A binder for this site has to solve a mixed chemical problem. The target, a Nudix hydrolase domain-containing protein from the Terrabacteria group, presents strands and loops on which acidic and basic side chains lie among nonpolar ones and exposed backbone. A partner must cover the greasy parts without leaving polar groups buried and unpaired.

The target sequence is: MRKGIIRPLAICIFQKGDSILVSEGIDPKTGNYFYRPVGGGIEYGERSSDAVIREVKEEIGADICHLKLLGTLENIFTYDGDLGHEIVQVYAADFIDSSYYNLSIFKGKEDNGIEFDVMWKPLSDFQKESRLVPEGLFELLKSKVSKLSS

The starting design, a 91-residue minibinder, is: QSALDAAVAGAKAALRPVERVVRDDPELQRDAERRFRMFLEAARYAQRKYEEDKKKGSSAEDLRQFRRQLRALQKSFLRRLLSILRRYRQQ

Folding the sequences together gives this model.
């Protein structure tokens, strides 16, 4: 079979109090749930900051501001038995339209037209009971909170 | 008569009493429906892959793996229903 590729991605963290915006997925091979921020692939010739703006607009229809790069993660994982490999630029931003902060759950759409739900979920849920992806994201977000509080 | 039909029937049988318990809480009702929808989509995906493998000369091991997949999905679904009931009772 054809070998996999290393995908460059940009994802966006939105924060509402102690919660972040995530989508929920399930691995059909294991039945395990996982959570990830909105975002997607960086296109050839595209800056990752532009990619995150484009992906958020495409997926949930939102315009964003106050972009800040939080860090870069390497993600090597298995989904449905297949190996995946990503390099992920992690941004934070704010919604320009504040009504997004009043929704508990709403719809997003992938490139392929498949709909998915997004929801506000407390960051603390990912400490023990829920799996936040990409790997390392929870620790990255905790380190940013710790720096601010110290 | 398929393994998929049995798994779906079992999931529906588990879902119905939960929906009755939480019928006065629209958010928990929507959550229960979402759990079933995610289970069904994952189970149907697993069956399509098994049927593809079967066309390529599947083995008894492929069938055992498919049934293990369905059981894992059923367990995951049931755990989420129990979590919904726990949240309801803690209100």
């Amino acid at each position: 079979m054809r070998k996999g590729i290393i995908r460059p991605l940009a994802i966006c963290i939105f924060q509402k109090g102690d919660s972040i915006l995530v989508s929920e997925g399930i691995d059909p091979k294991t039945g395990n749930y996982f959570y990830r921020p909105v975002g997607g692939g960086i296109e050839y010739g595209e800056r990752s900051s532009d990619a995150v703006i484009r992906e958020v607009k495409e997926e949930i229809g939102a315009d964003i501001c106050h972009l800040k790069l939080l860090g870069t993660l390497e993600n090597i994982f298995t989904y449905d038995g297949d190996l995946g490999h990503e390099i992920v630029q992690v941004y934070a931003a704010d919604f320009i339209d504040s009504s997004y902060y009043n929704l508990s759950i709403f719809k997003g759409k992938e490139d392929n037209g498949i709909e998915f739900d997004v929801m506000w979920k407390p960051l603390s849920d990912f400490q023990k009971e829920s799996r936040l992806v990409p790997e390392g994201l929870f620790e990255l977000l905790k380190s940013k909170v710790s720096k601010l509080s110290s | 008569q398929s393994a998929l039909d049995a798994a779906v029937a079992g999931a529906k049988a588990a879902l119905r009493p939960v929906e009755r318990v939480v019928r006065d809480d629209p958010e928990l009702q929507r959550d229960a429906e979402r759990r079933f929808r995610m289970f069904l989509e994952a189970a149907r995906y697993a069956q399509r892959k098994y049927e593809e493998d079967k066309k390529k000369g599947s083995s008894a091991e492929d069938l055992r793996q498919f049934r293990r997949q369905l059981r894992a999905l059923q367990k995951s679904f049931l755990r989420r229903l129990l979590s919904i009931l726990r949240r309801y009772r803690q209100q």

Every structure and effect described here is computed by a structure prediction model, and none is measured. The binder meets the target with its second and third helices. Each step makes one or more edits to the template, meaning the best design so far, and is compared with it.

What happens when the binder's Arg80, in the third helix, is changed to Val? The modelled interaction gets much weaker, and the template is kept. Arg80 forms a salt bridge with the target's Glu24, lies against its Tyr33 and hydrogen-bonds to its Tyr35. Valine is short and has no polar group, which may explain why the model can no longer place the binder reliably.

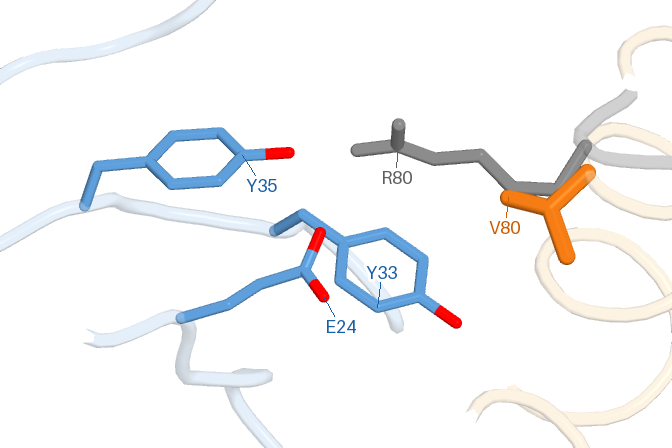
Arg80 to Val beside the target's Glu24, Tyr33 and Tyr35, with the old side chain gray, the new one orange and target residues blue. Each close-up shows one of several predicted models, with close polar atoms joined by dashes; only those that persist from model to model count as bonds in the text.

How does the binder fare with Lys49 to Arg and Leu73 to Ile? It scores far below the template. Lys49, in the second helix, pairs with the target's Asp80, while Leu73, in the third, covers the target's Ile26 and Pro28. The edits preserve charge and nonpolar character, so shape may be the difficulty, but with no trustworthy pose neither can be singled out.

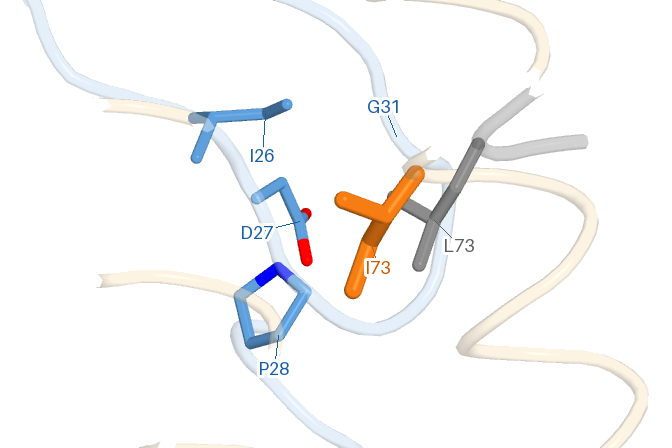
Leu73 to Ile, with the target's Ile26, Asp27, Pro28 and Gly31.

What comes of Ala42 to Ser together with Ser76 to Leu? The modelled interaction weakens sharply, and both edits are dropped. The binder's Ala42 rests on the target's Pro28, and its Ser76 sits against the target's Gly31, hydrogen-bonding to the backbone. Serine brings a hydroxyl to a nonpolar contact, and leucine's side chain cannot make a hydrogen bond. Either could matter, though the variant's position is too uncertain to tell.

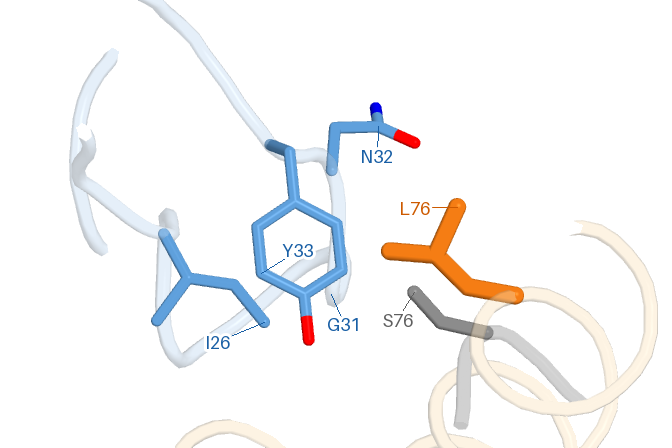
Ser76 to Leu, with the target's Ile26, Gly31, Asn32 and Tyr33.

What is the effect of Arg80 to Glu? This variant scores below the template, though by less than the valine version. The binder's Glu80 still lies against the target's Tyr33 but loses the links to its Glu24 and Tyr35. Meanwhile the binder's Arg35 picks up a hydrogen bond to the target's Tyr35, which may soften the cost of placing one acid near another. Arg80 stays.

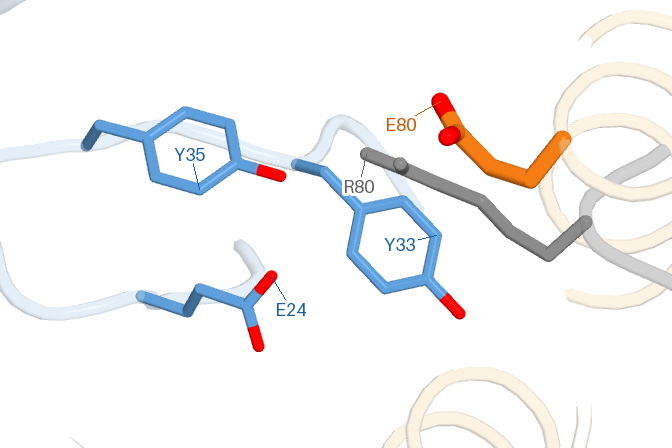
Arg80 to Glu, with the target's Glu24, Tyr33 and Tyr35.

How does Ala72 to Asn, in the third helix, compare? The modelled interaction gets stronger, and this design becomes the template. Alanine only grazes the target's Thr30 and Gly31. Asparagine reaches far enough to rest on Thr30 and hydrogen-bond to the backbone of the target's Lys29. Loops often leave backbone groups free, and supplying a partner for one is the likely source of the gain.

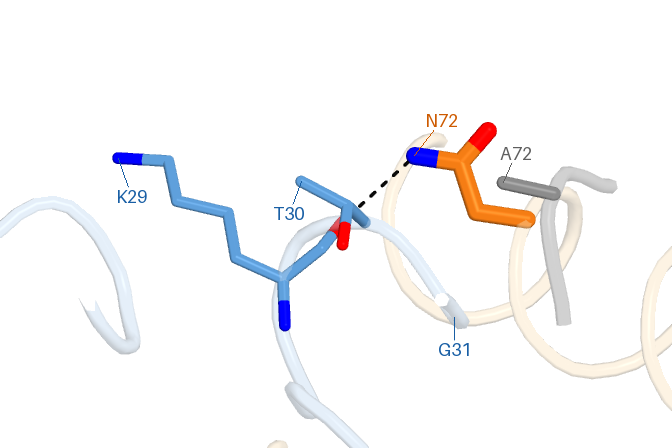
Ala72 to Asn, with the target's Lys29, Thr30 and Gly31.

With Asn72 in place, what does Gln69 to Ser do one helical turn away? It scores above the template and is carried forward. Glutamine leans on the target's Lys29, whereas serine just brushes Pro28 and Lys29, and the binder's Tyr45 loses its hydrogen bond to the target's Asp80. These contacts do not explain the improvement.

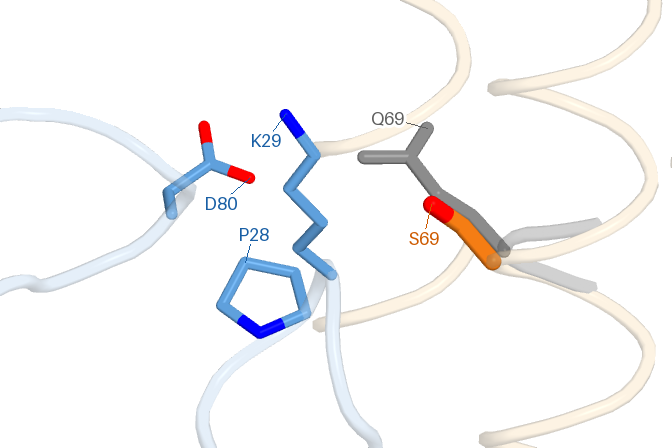
Gln69 to Ser, with the target's Pro28, Lys29 and Asp80.

Where do Ala42 to Thr and Arg80 to Tyr leave the design? They leave it roughly level with the template, which is retained. The binder's Thr42 touches the target's Ile26 as well as Pro28, but Tyr80 finds no lasting partner, and the binder's Arg37 loses its salt bridge to the target's Asp117. The binder's Arg35 again takes over the hydrogen bond to the target's Tyr35. Gains may be offsetting losses, so Arg80 seems replaceable in some settings.

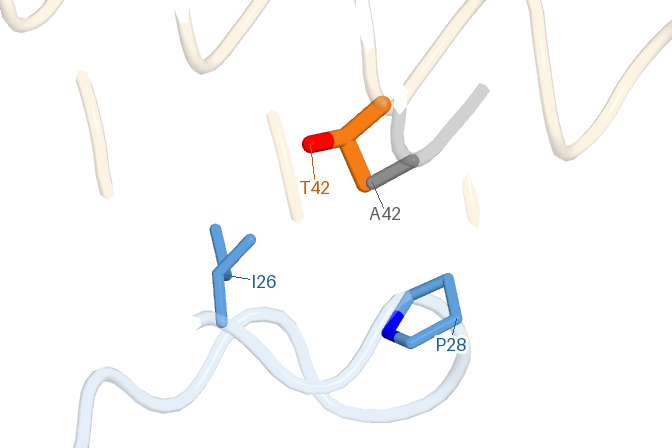
Ala42 to Thr, with the target's Ile26 and Pro28.

What follows from Glu51 to Leu, in the second helix? The modelled interaction is essentially unchanged, and the edit is not kept. Neither side chain makes a persistent contact with the target, so trading a charge for a nonpolar group here appears to offer the interface nothing.

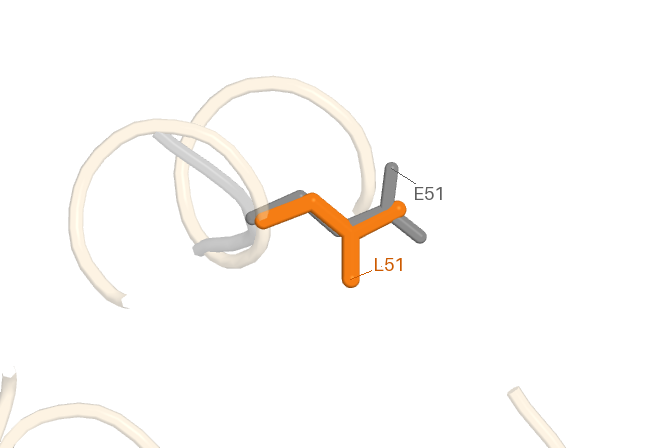
Glu51 to Leu, with no target residue near enough to be drawn.

How does the model respond to Ala42 to Phe? The variant scores far below the template and is set aside. Phenylalanine extends the binder's contact from the target's Pro28 to Ile26, while the binder's Tyr45 stops packing against the target's Asp80 and hydrogen-bonds to it instead. Threonine reaches the same pair of residues with no overall loss in its variant, so the ring's bulk is the likelier problem. Touching more of the target need not mean fitting it better.

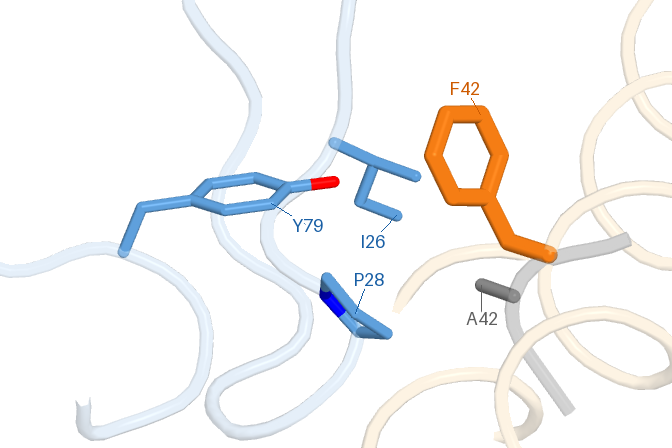
Ala42 to Phe, with the target's Ile26, Pro28 and Tyr79.

What about Ala42 to Val combined with Lys49 to Leu? The modelled interaction becomes much weaker, so neither is adopted. In this template the binder's Lys49 forms salt bridges with the target's Asp80 and Asp82 and hydrogen-bonds to the backbone of Asp80. Leucine gives up all of this. Val42 stays on the target's Pro28, but the binder's Leu73 comes away from Ile26 and Pro28. Lost charge pairing and disturbed packing could both contribute.

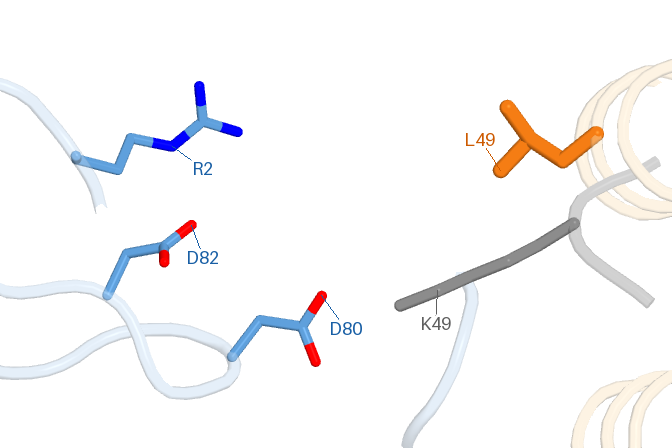
Lys49 to Leu, with the target's Arg2, Asp80 and Asp82.

What does Met38 to Thr, in the second helix, bring? It scores below the template, and methionine stays. Met38 spreads across the target's Glu24, Gly25, Ile26 and Tyr33. Threonine touches the same residues and adds a hydrogen bond to Glu24, but the binder's Arg80 loses its salt bridge to that acid. A long, flexible, nonpolar chain probably fills this space better than a short, branched, polar one.

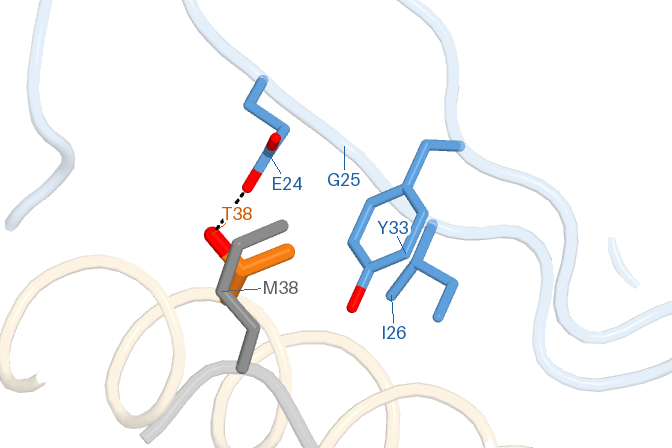
Met38 to Thr, with the target's Glu24, Gly25, Ile26 and Tyr33.

How do Arg35 to Gln and Arg80 to Phe work out together? The modelled interaction is far weaker, and the template stands. Both binder arginines form salt bridges with the target's Glu24, and neither replacement is charged. Removing both may be too much, especially as Arg35 can no longer stand in for Arg80. The model settles on no dependable pose, so this remains an inference.

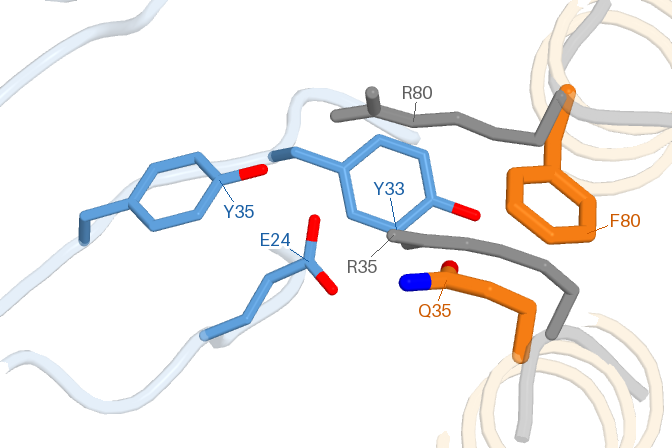
Arg80 to Phe and Arg35 to Gln, laid onto the template's pose, with the target's Glu24, Tyr33 and Tyr35.

What results from Arg37 to Met alongside Leu73 to Met? The pair scores far below the template and is discarded. The binder's Arg37 pairs with the target's Asp117, despite lying near the positive Lys107, while Met37 holds on to nothing. Met73 keeps the target's Pro28 but loses Ile26, and the binder's Ala42 also parts from Pro28. The nonpolar centre seems to loosen, although the cost cannot be divided between the edits.

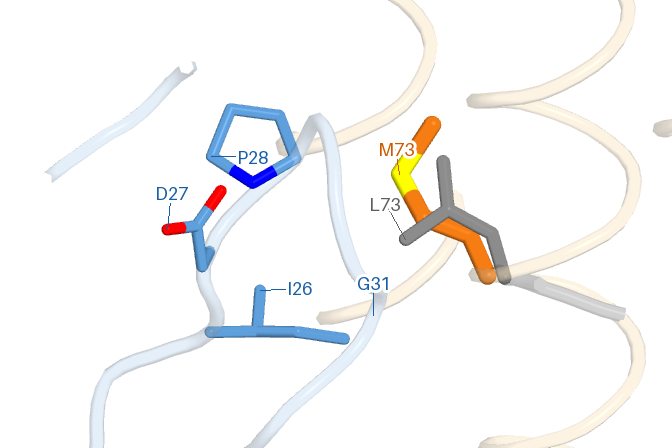
Leu73 to Met, with the target's Ile26, Asp27, Pro28 and Gly31.

What happens with Ser69 to Trp and Ser76 to Phe, both in the third helix? The modelled interaction gets much weaker, and both serines are kept. The binder adopts a different pose, with Trp69 on the target's Lys29, Thr30 and Gly31. Phe76 gives up serine's hydrogen bond to Gly31 and lies on the target's Glu24, Gly25, Ile26 and Tyr33, the patch Met38 covers in the template. The rings may be too large for the original arrangement.

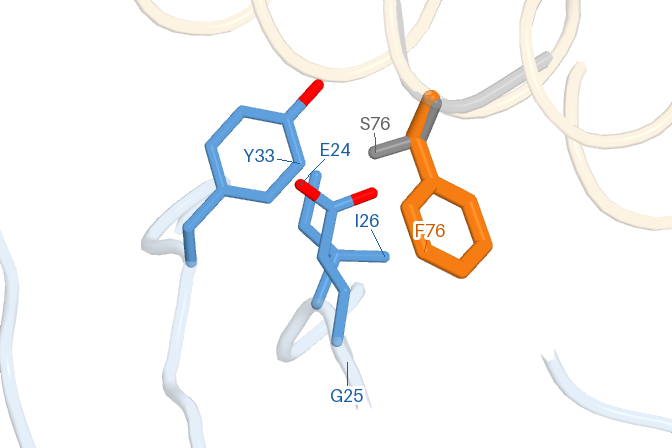
Ser76 to Phe, with the old binder laid onto the new pose and the target's Glu24, Gly25, Ile26 and Tyr33.

How does the design do with Arg35 to Tyr and Ala46 to Thr, both in the second helix? It scores above the template and takes its place. The binder's new Tyr35 trades a salt bridge with the target's Glu24 for packing on its Tyr33. Thr46 lightly touches the target's Pro28, where alanine had no steady contact. The binder's Tyr45 regains its hydrogen bond to the target's Asp80, while the binder's Arg80 lets go of Glu24. Aromatic packing is a plausible benefit, but neither edit is tested alone.

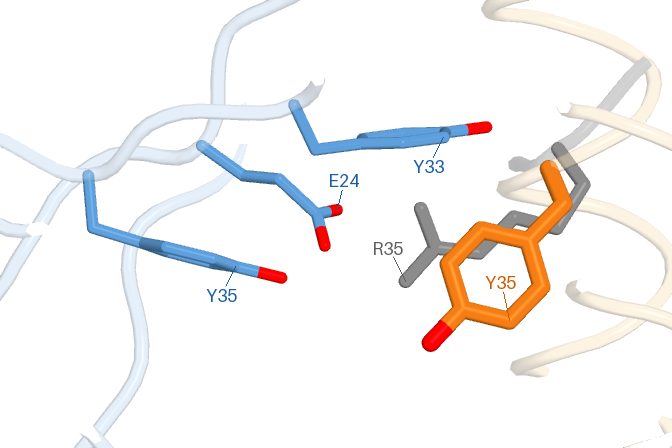
Arg35 to Tyr, with the target's Glu24, Tyr33 and Tyr35.

What is the outcome of Arg34 to Phe with Lys49 to Tyr? The modelled interaction weakens greatly, and both are rejected. The binder's Arg34 lies against the target's Ile105 and Asp117 and makes the remaining salt bridge to Glu24, while Lys49 pairs with the target's Asp80. Neutral rings cannot replace either charge pair, which may be why no reliable pose emerges.

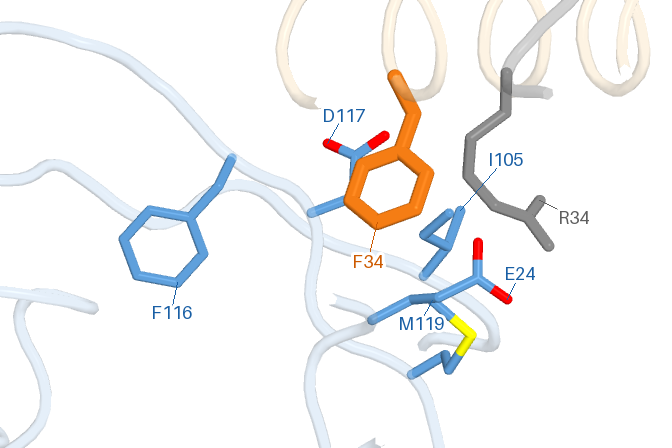
Arg34 to Phe, with the target's Glu24, Ile105, Phe116, Asp117 and Met119.

The best design overall carries Arg35 to Tyr, Ala46 to Thr, Gln69 to Ser and Ala72 to Asn. It scores far above the starting design, and its interface is predicted with confidence.

Its sequence is: QSALDAAVAGAKAALRPVERVVRDDPELQRDAERYFRMFLEAARYTQRKYEEDKKKGSSAEDLRQFRRSLRNLQKSFLRRLLSILRRYRQQ

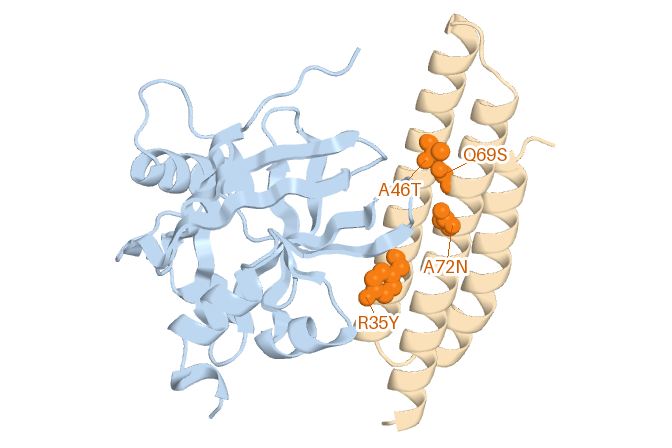
The final complex, with the target pale blue, the binder pale orange and the side chains that differ from the start shown as orange spheres.

The predictions favor a closely fitted nonpolar centre, with the binder's Met38 across the target's strand from Glu24 to Ile26, Leu73 on Ile26 and Pro28, and a small residue at binder position 42. Along the target's loop from Pro28 to Gly31, they favor compact polar side chains: Ser69, with Asn72 and Ser76 bonding to the backbone. Around the target's Tyr33, the best design places its own Tyr35 and Arg80, the latter also hydrogen-bonding to the target's Tyr35. The target's Glu24 and Asp80 are met by the binder's Arg34 and Lys49, with Tyr45 also engaging Asp80, although the support for those two charges comes from paired edits.

The predictions argue against large rings at binder position 42 or at 69 and 76 together, against threonine at 38, against valine or glutamate at 80, and against leaving the target's Glu24 and Asp80 without positive partners.